# Substitutions at an antibody interface with a DUF397 protein

The target was a DUF397 domain-containing protein from Actinomycetes.

Target sequence: MDTQPELDLLVPFRKSSYSNGGDNCVEVGITRDGRVAVRHSKHPELPPQVYTRDEWTAFLAGAKDGEFDLKP

Starting antibody Fv, with heavy (HC) and light (LC) chains each numbered sequentially: VH: DVQLQESGPGLVKPSQSLSLTCSVTGYSITGIYQWSWIRQFPGNKLEWMGYIFGKSYTRFNPSLKSRFSITRDTSKNQFFLKLNSVTTEDTATYYCTRVDDLLGEMDFWGQGTSVTVSS VL: DIQLTQTTSSLSASLGDRVTISCRASQDIDNFLNWYQQKPDGTVKLLIYYADVLYSGVPSRFTASGSGRDYSLAISNLEQEDIATYFCQQVDTHPWTFGGGTKLEIK

Co-folded model of the target and the binder:
Amino acid sequence: MDTQPELDLLVPFRKSSYSNGGDNCVEVGITRDGRVAVRHSKHPELPPQVYTRDEWTAFLAGAKDGEFDLKP
Amino acid sequence: DVQLQESGPGLVKPSQSLSLTCSVTGYSITGIYQWSWIRQFPGNKLEWMGYIFGKSYTRFNPSLKSRFSITRDTSKNQFFLKLNSVTTEDTATYYCTRVDDLLGEMDFWGQGTSVTVSS
Amino acid sequence: DIQLTQTTSSLSASLGDRVTISCRASQDIDNFLNWYQQKPDGTVKLLIYYADVLYSGVPSRFTASGSGRDYSLAISNLEQEDIATYFCQQVDTHPWTFGGGTKLEIK
């Protein structure tokens, strides 16, 4: 358990169903105090990036509007 | 003291459109939550109809997608449903709800408004 | 669509009792299950979210547990105000779906 930072997770790290079978996945967890943690599945030893609820919500809103879509 | 209140006609004729309003007080609908419609049929079965998040992101129950839409008016702090081409099977009590965007719980519900579809 | 089955549609109990209400999903829903109370007048309140987290302001005599496909709500020390219908809801997979409800009566 030495690769897990000291986060009190309510929702453990999990990957999108779109990442099924992949090695290099974004994993997302939710802390009991409502923060959102993000990590690379192949680098669990690195500290996860932790965001406030407001930061994560703004990111999701932008993503759903296509703001982070890759350009052709 | 977040409060949600449904309003609209209680009786709609078949083939017409149902329009309902949810008025929200105590919280801005531009905040971090999703805004949803639920209906309860005679016999108590609940159906999630869909939600709106942010400006225009919507997700609908596939059973309704061709007939159903949700919109909002941030200046009035209201969101709306429109259900086209109604039949008697659309007779239900309609609730609006606030939905947490992280875990999906519906922490505030309106009181419900009864809608009957009848000739 | 994920079906949620509450096999007990109605139950009757006495003040002070403990009751348990079951909810079974047609597939694993990874603890994304909520519990709601609907009073006889139609008002609906959130009790529990994410399988076992008590919503703010809900009395601690409400508890819940479960994982995978099988979930339960327990109400201890029953009070008159607990007369209601209790619904489970899954929010793992769209469309979100509800159980059929369990009506609790106090005799």

All structures and changes in binding were predicted computationally, and none was measured in the laboratory.

## Aromatic contacts at the edges

The first mutant combined HC Y57F, at a ring lying against target K64, with LC D52S, at a position without steady contact. Relative to the parent sequence (the best design at each stage), the predicted outcome was a wash, and the parent was kept. HC F57 still met target K64, suggesting that the hydroxyl was dispensable, while HC L102 lost contact with target I30.

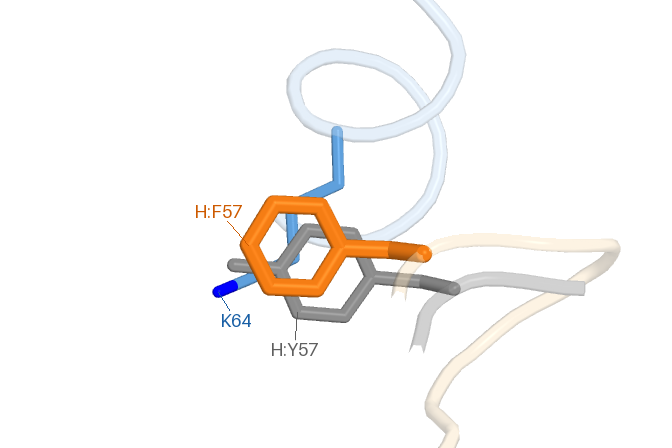
HC Y57F beside target K64, with the old side chain in gray, the new one in orange and the target in blue. Dashes in these pictures mark polar contacts in a single prediction; a bond that most other predictions lack is treated as absent in the text.

HC I32V/F53L with LC F32L/Y50E altered HC contacts with target R53, T57, L60 and K64, and LC contacts with target L10, V11 and R14. The complex was predicted to form far less readily, and no reliable pose emerged. Smaller side chains and a charge beside a hydrophobic loop may both have undermined packing.

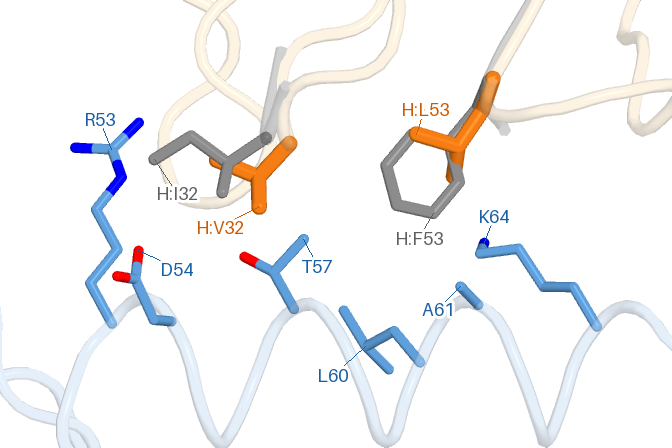
HC F53L and I32V, laid onto the parent's pose, near target R53, T57, L60 and K64.

## CDR-H3 and the neighboring light chain

HC D101S/L103I replaced an aspartate that formed a salt bridge with target R53 and a hydrogen bond with target T57, and a leucine resting on target I30. Against the parent sequence, predicted binding was equivalent, and neither substitution was retained. Both new residues only grazed the target, so this salt bridge appeared inessential.

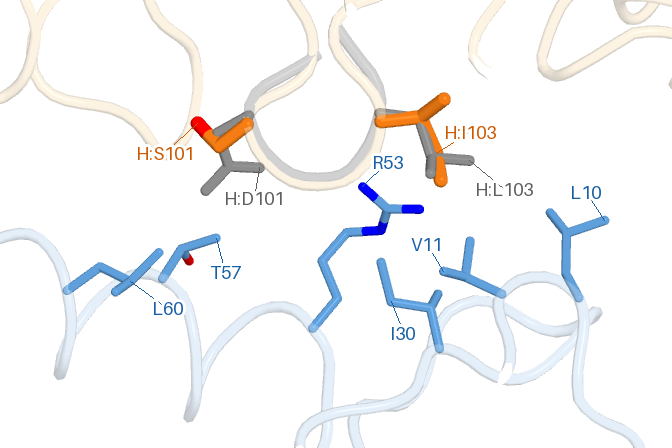
HC L103I and D101S near target L10, I30, R53 and T57.

HC D100E/D101W/L103I with LC F32E changed both aspartates paired with target R53, along with the contacts to target I30 and R14. The modelled outcome was a large loss, with no dependable pose. The bulky tryptophan, the longer acid at HC 100 or the missing LC ring could each have contributed.

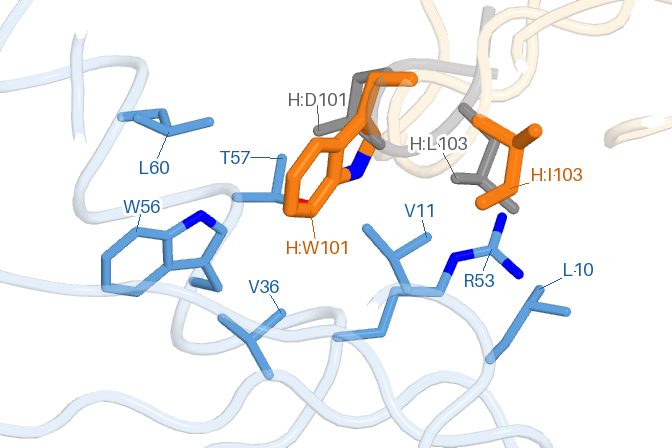
HC D101W and L103I near target L10, R53, W56 and T57.

HC D101N/L102M revisited the aspartate facing target R53 and T57 and replaced the leucine against target I30, V36 and R53. The complex was expected to form as readily as before, so the parent stood. Asparagine hydrogen-bonded to both former partners and methionine kept the leucine's contacts, again suggesting that HC 101 needed no charge.

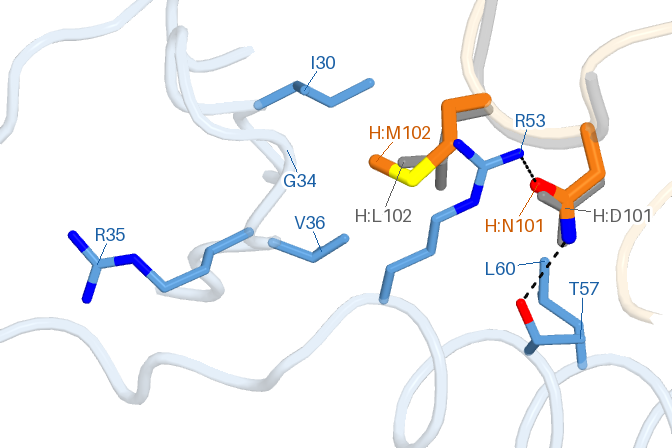
HC L102M and D101N near target I30, V36, R53 and T57.

HC D101T with LC Y50K altered the same aspartate and the tyrosine covering target L10 and V11. Predicted binding was far weaker than the parent's, and the antibody could not be placed with confidence. Since HC 101 had tolerated serine and asparagine, lysine beside two nonpolar residues was the likelier cause, although it was not tested alone.

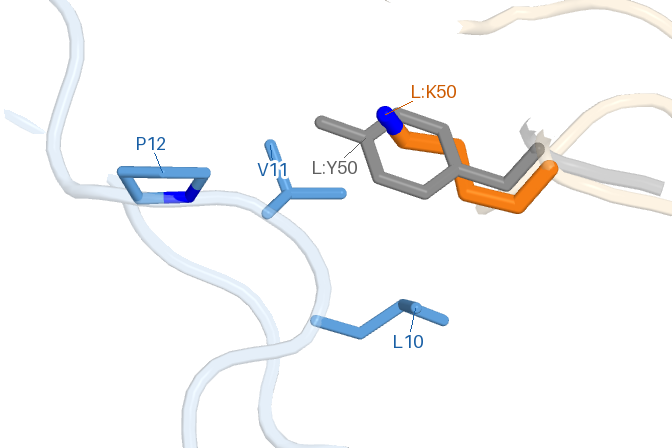
LC Y50K near target L10, V11 and P12.

HC Y57L/L102V with LC F32W/Y50K changed HC contacts with target K64, I30, V36 and R53, and LC contacts with target R14, L10 and V11. The computed result was a large loss, without a credible pose. LC Y50K was again suspect, though the shorter valine might also have left its site underfilled.

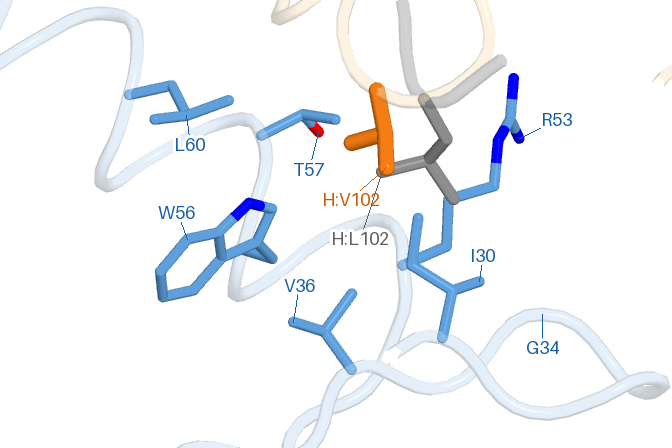
HC L102V near target I30, V36, R53 and W56.

## The helical face and adjoining strands

HC I32L/Y57F/D101A with LC F32W replaced two residues facing target R53 and T57, and the rings against target K64 and R14. The complex was predicted to form more readily, and this mutant became the parent sequence.

HC L32 now lay on target T57 and A58, HC F57 stayed on target K64, and HC A101 made only marginal contact. LC W32 spanned target V11 and R14. Nearby, HC L102 exchanged target I30 for W56 and T57, HC L103 gained target L10, and HC F53 lost target T57. Broader nonpolar packing may have outweighed the lost salt bridge, but no single substitution could be credited.

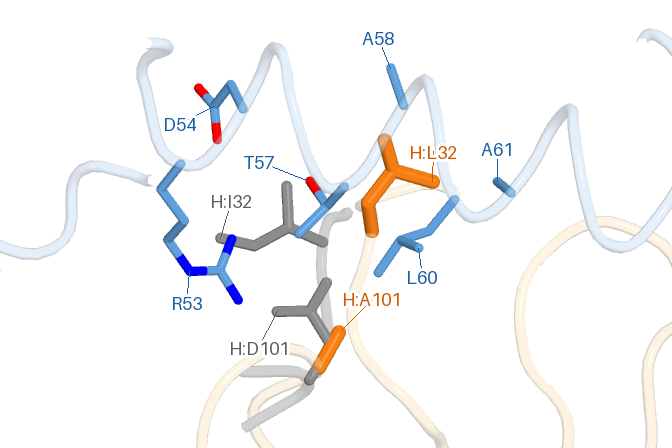
HC I32L and D101A near target R53, T57 and A58.

HC I29V/L102I changed a residue without steady contact and the leucine against target V36, R53, W56 and T57. Compared with the new parent, modelled binding was equivalent, and the pair was set aside. HC V29 remained outside the interface, while HC I102 traded target T57 for I30, apparently an even exchange.

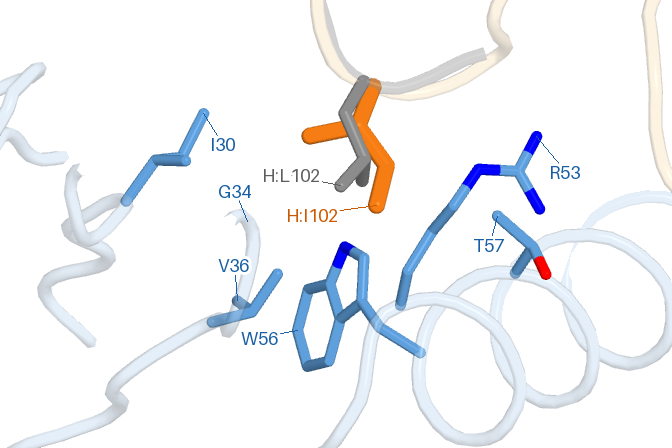
HC L102I near target I30, V36, R53, W56 and T57.

HC L32R/Y33F/D100T with LC Y50I altered packing on target T57 and A58, a ring and an acid engaging target R53, and the cover over target L10 and V11. The predicted outcome was a large loss, and the pose was uncertain. Removing an acid while adding arginine near target R53 may have created repulsion, compounded by loss of the LC ring.

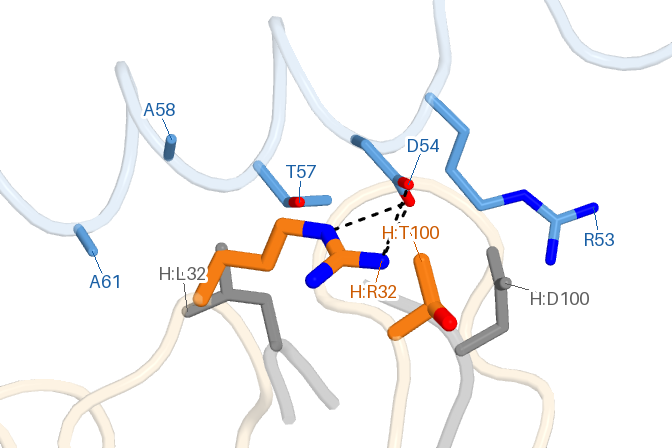
HC L32R and D100T near target R53, D54, T57 and A58.

HC L32M/K55H/L102F with LC Y50W changed, respectively, contacts with target T57 and A58, a glancing contact with target D65, packing around target V36 and W56, and packing on target L10 and V11. The complex was expected to form much less readily, and no trustworthy pose was found. The larger rings at HC 102 and LC 50 may have crowded their sites.

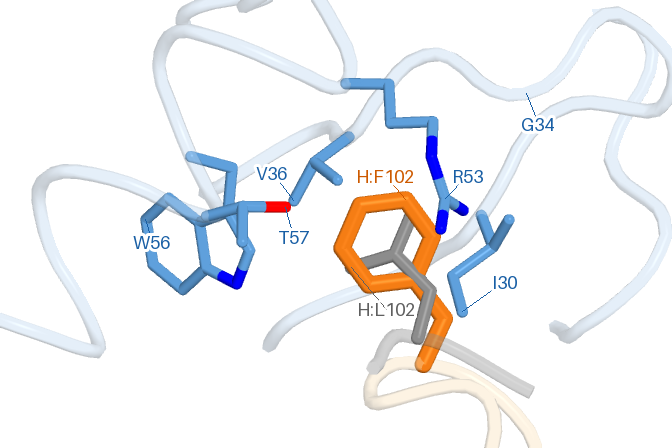
HC L102F near target I30, V36, R53 and W56.

HC Y33F/S56N/L102I/L103T replaced the tyrosine on target R53, a serine brushing target D65, the leucine by target V36 and W56, and the leucine on target L10 and I30. Predicted binding was weaker than the parent's. The first three positions largely kept their partners and HC F53 regained target T57, but HC T103 lost target L10 and scarcely reached I30. A short, polar residue plausibly suited this hydrophobic patch poorly, although isoleucine had earlier been tolerated there with only light contact.

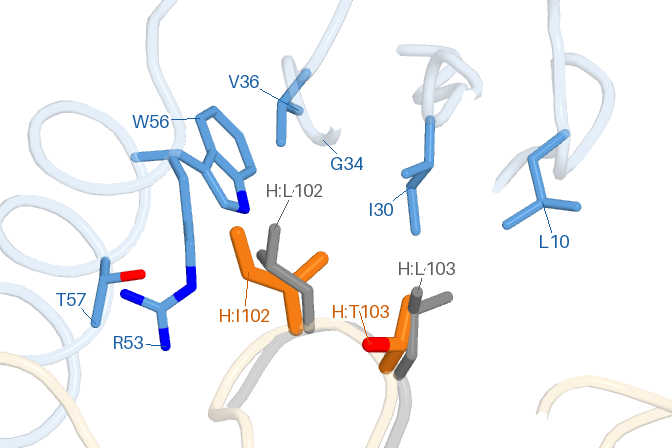
HC L102I and L103T near target L10, I30, V36 and W56.

HC F53G/F57I/L102I/L103P removed the rings covering target L60, A61 and K64 and changed the same two leucines. The computed outcome was a large loss, with no reliable placement. Glycine left no side chain to meet the helix, and proline may have distorted CDR-H3.

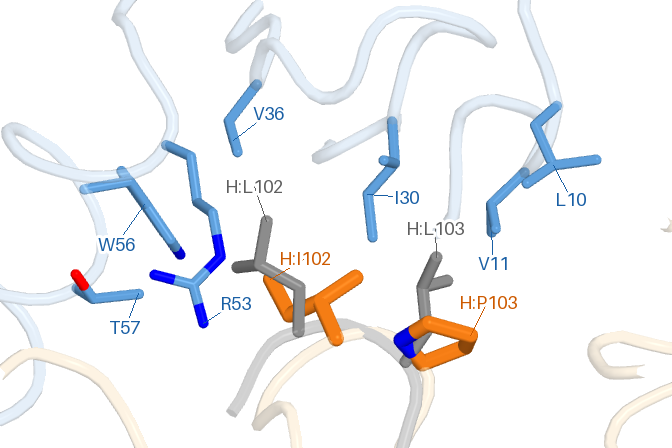
HC L102I and L103P, laid onto the parent's pose, near target L10, I30, V36 and W56.

## In and around CDR-H1 and CDR-H3

HC I29V/G104H changed two residues that lacked steady target contact. The complex was predicted to form more readily, and both substitutions entered the parent sequence. Neither new residue engaged the target consistently, although HC L32 gained target A61. An indirect effect on loop shape was possible, but the contacts did not establish a cause.

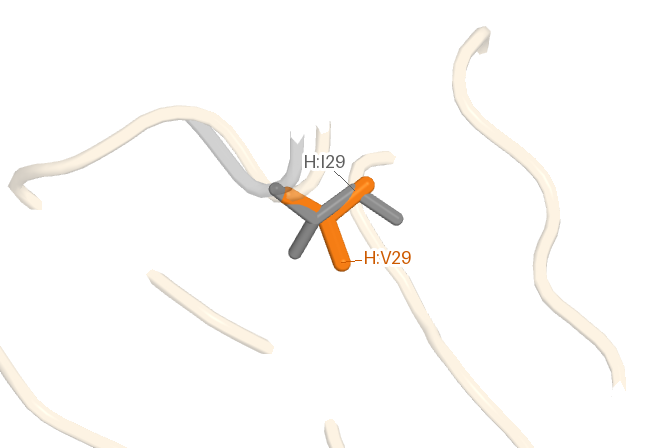
HC I29V, with no target residue close enough to be drawn.

HC L32Q/K55H/D100Q/L102F altered packing on target T57, A58 and A61, the light contact with target D65, the salt bridge to target R53, and packing on target V36, R53 and W56. Against the updated parent, modelled binding was far weaker.

HC Q32 hydrogen-bonded to target T57 but lost A61, and HC H55 formed a backbone hydrogen bond with target D65. HC Q100 touched target R53 without a salt bridge, HC Y33 lost that arginine, and HC F102 shifted to target V28, I30 and W56. The new hydrogen bonds apparently could not offset the disruption around target R53.

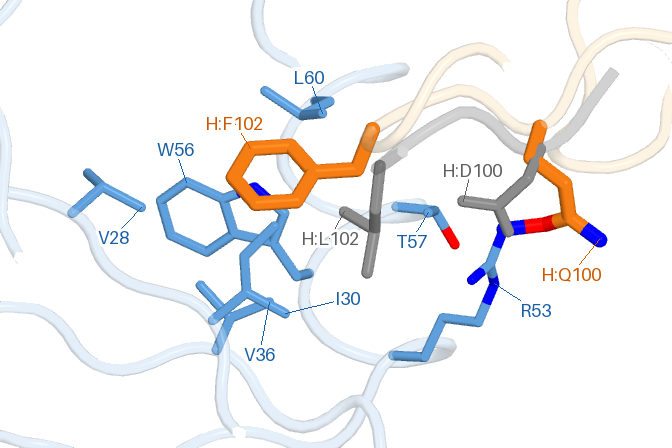
HC L102F and D100Q near target V28, I30, R53 and W56.

## The interface as a whole

The best design carried HC I29V/I32L/Y57F/D101A/G104H and LC F32W. Its predicted binding was far better than that of the starting antibody, with moderate confidence in the modelled interface.

Final sequence: VH: DVQLQESGPGLVKPSQSLSLTCSVTGYSVTGLYQWSWIRQFPGNKLEWMGYIFGKSFTRFNPSLKSRFSITRDTSKNQFFLKLNSVTTEDTATYYCTRVDALLHEMDFWGQGTSVTVSS VL: DIQLTQTTSSLSASLGDRVTISCRASQDIDNWLNWYQQKPDGTVKLLIYYADVLYSGVPSRFTASGSGRDYSLAISNLEQEDIATYFCQQVDTHPWTFGGGTKLEIK

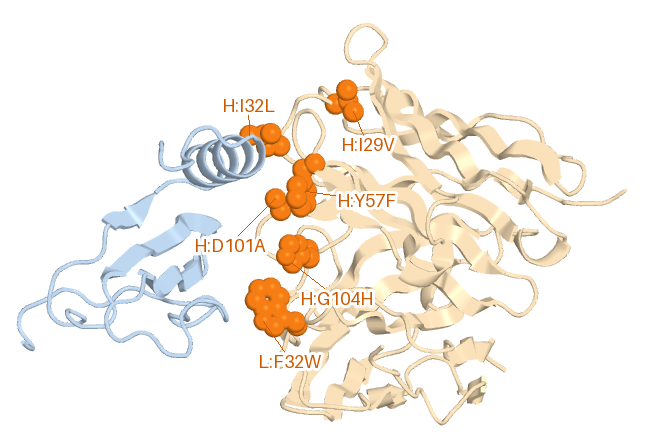
The final complex, with the target in pale blue, the binder in pale orange and the substituted side chains as orange spheres.

The predictions favored a largely hydrophobic interface around a salt bridge from HC D100 to target R53, flanked by the ring of HC Y33. Along the target helix, they favored leucine at HC 32 against T57, A58 and A61, and aromatic residues at HC 53 and 57 around K64. Medium-sized nonpolar side chains suited HC 102, against target V36 and W56, and HC 103, against target L10 and I30. The target loop containing L10, V11 and R14 was covered by LC W32, Y50 and V53. HC 101 could be small and neutral.

Every mutant that replaced HC D100, HC F53 or LC Y50, or placed phenylalanine at HC 102, fared far worse in the predictions. Threonine or proline at HC 103 and arginine or glutamine at HC 32 also accompanied losses. The predictions therefore favored avoiding these substitutions, although each was examined only in combination with others.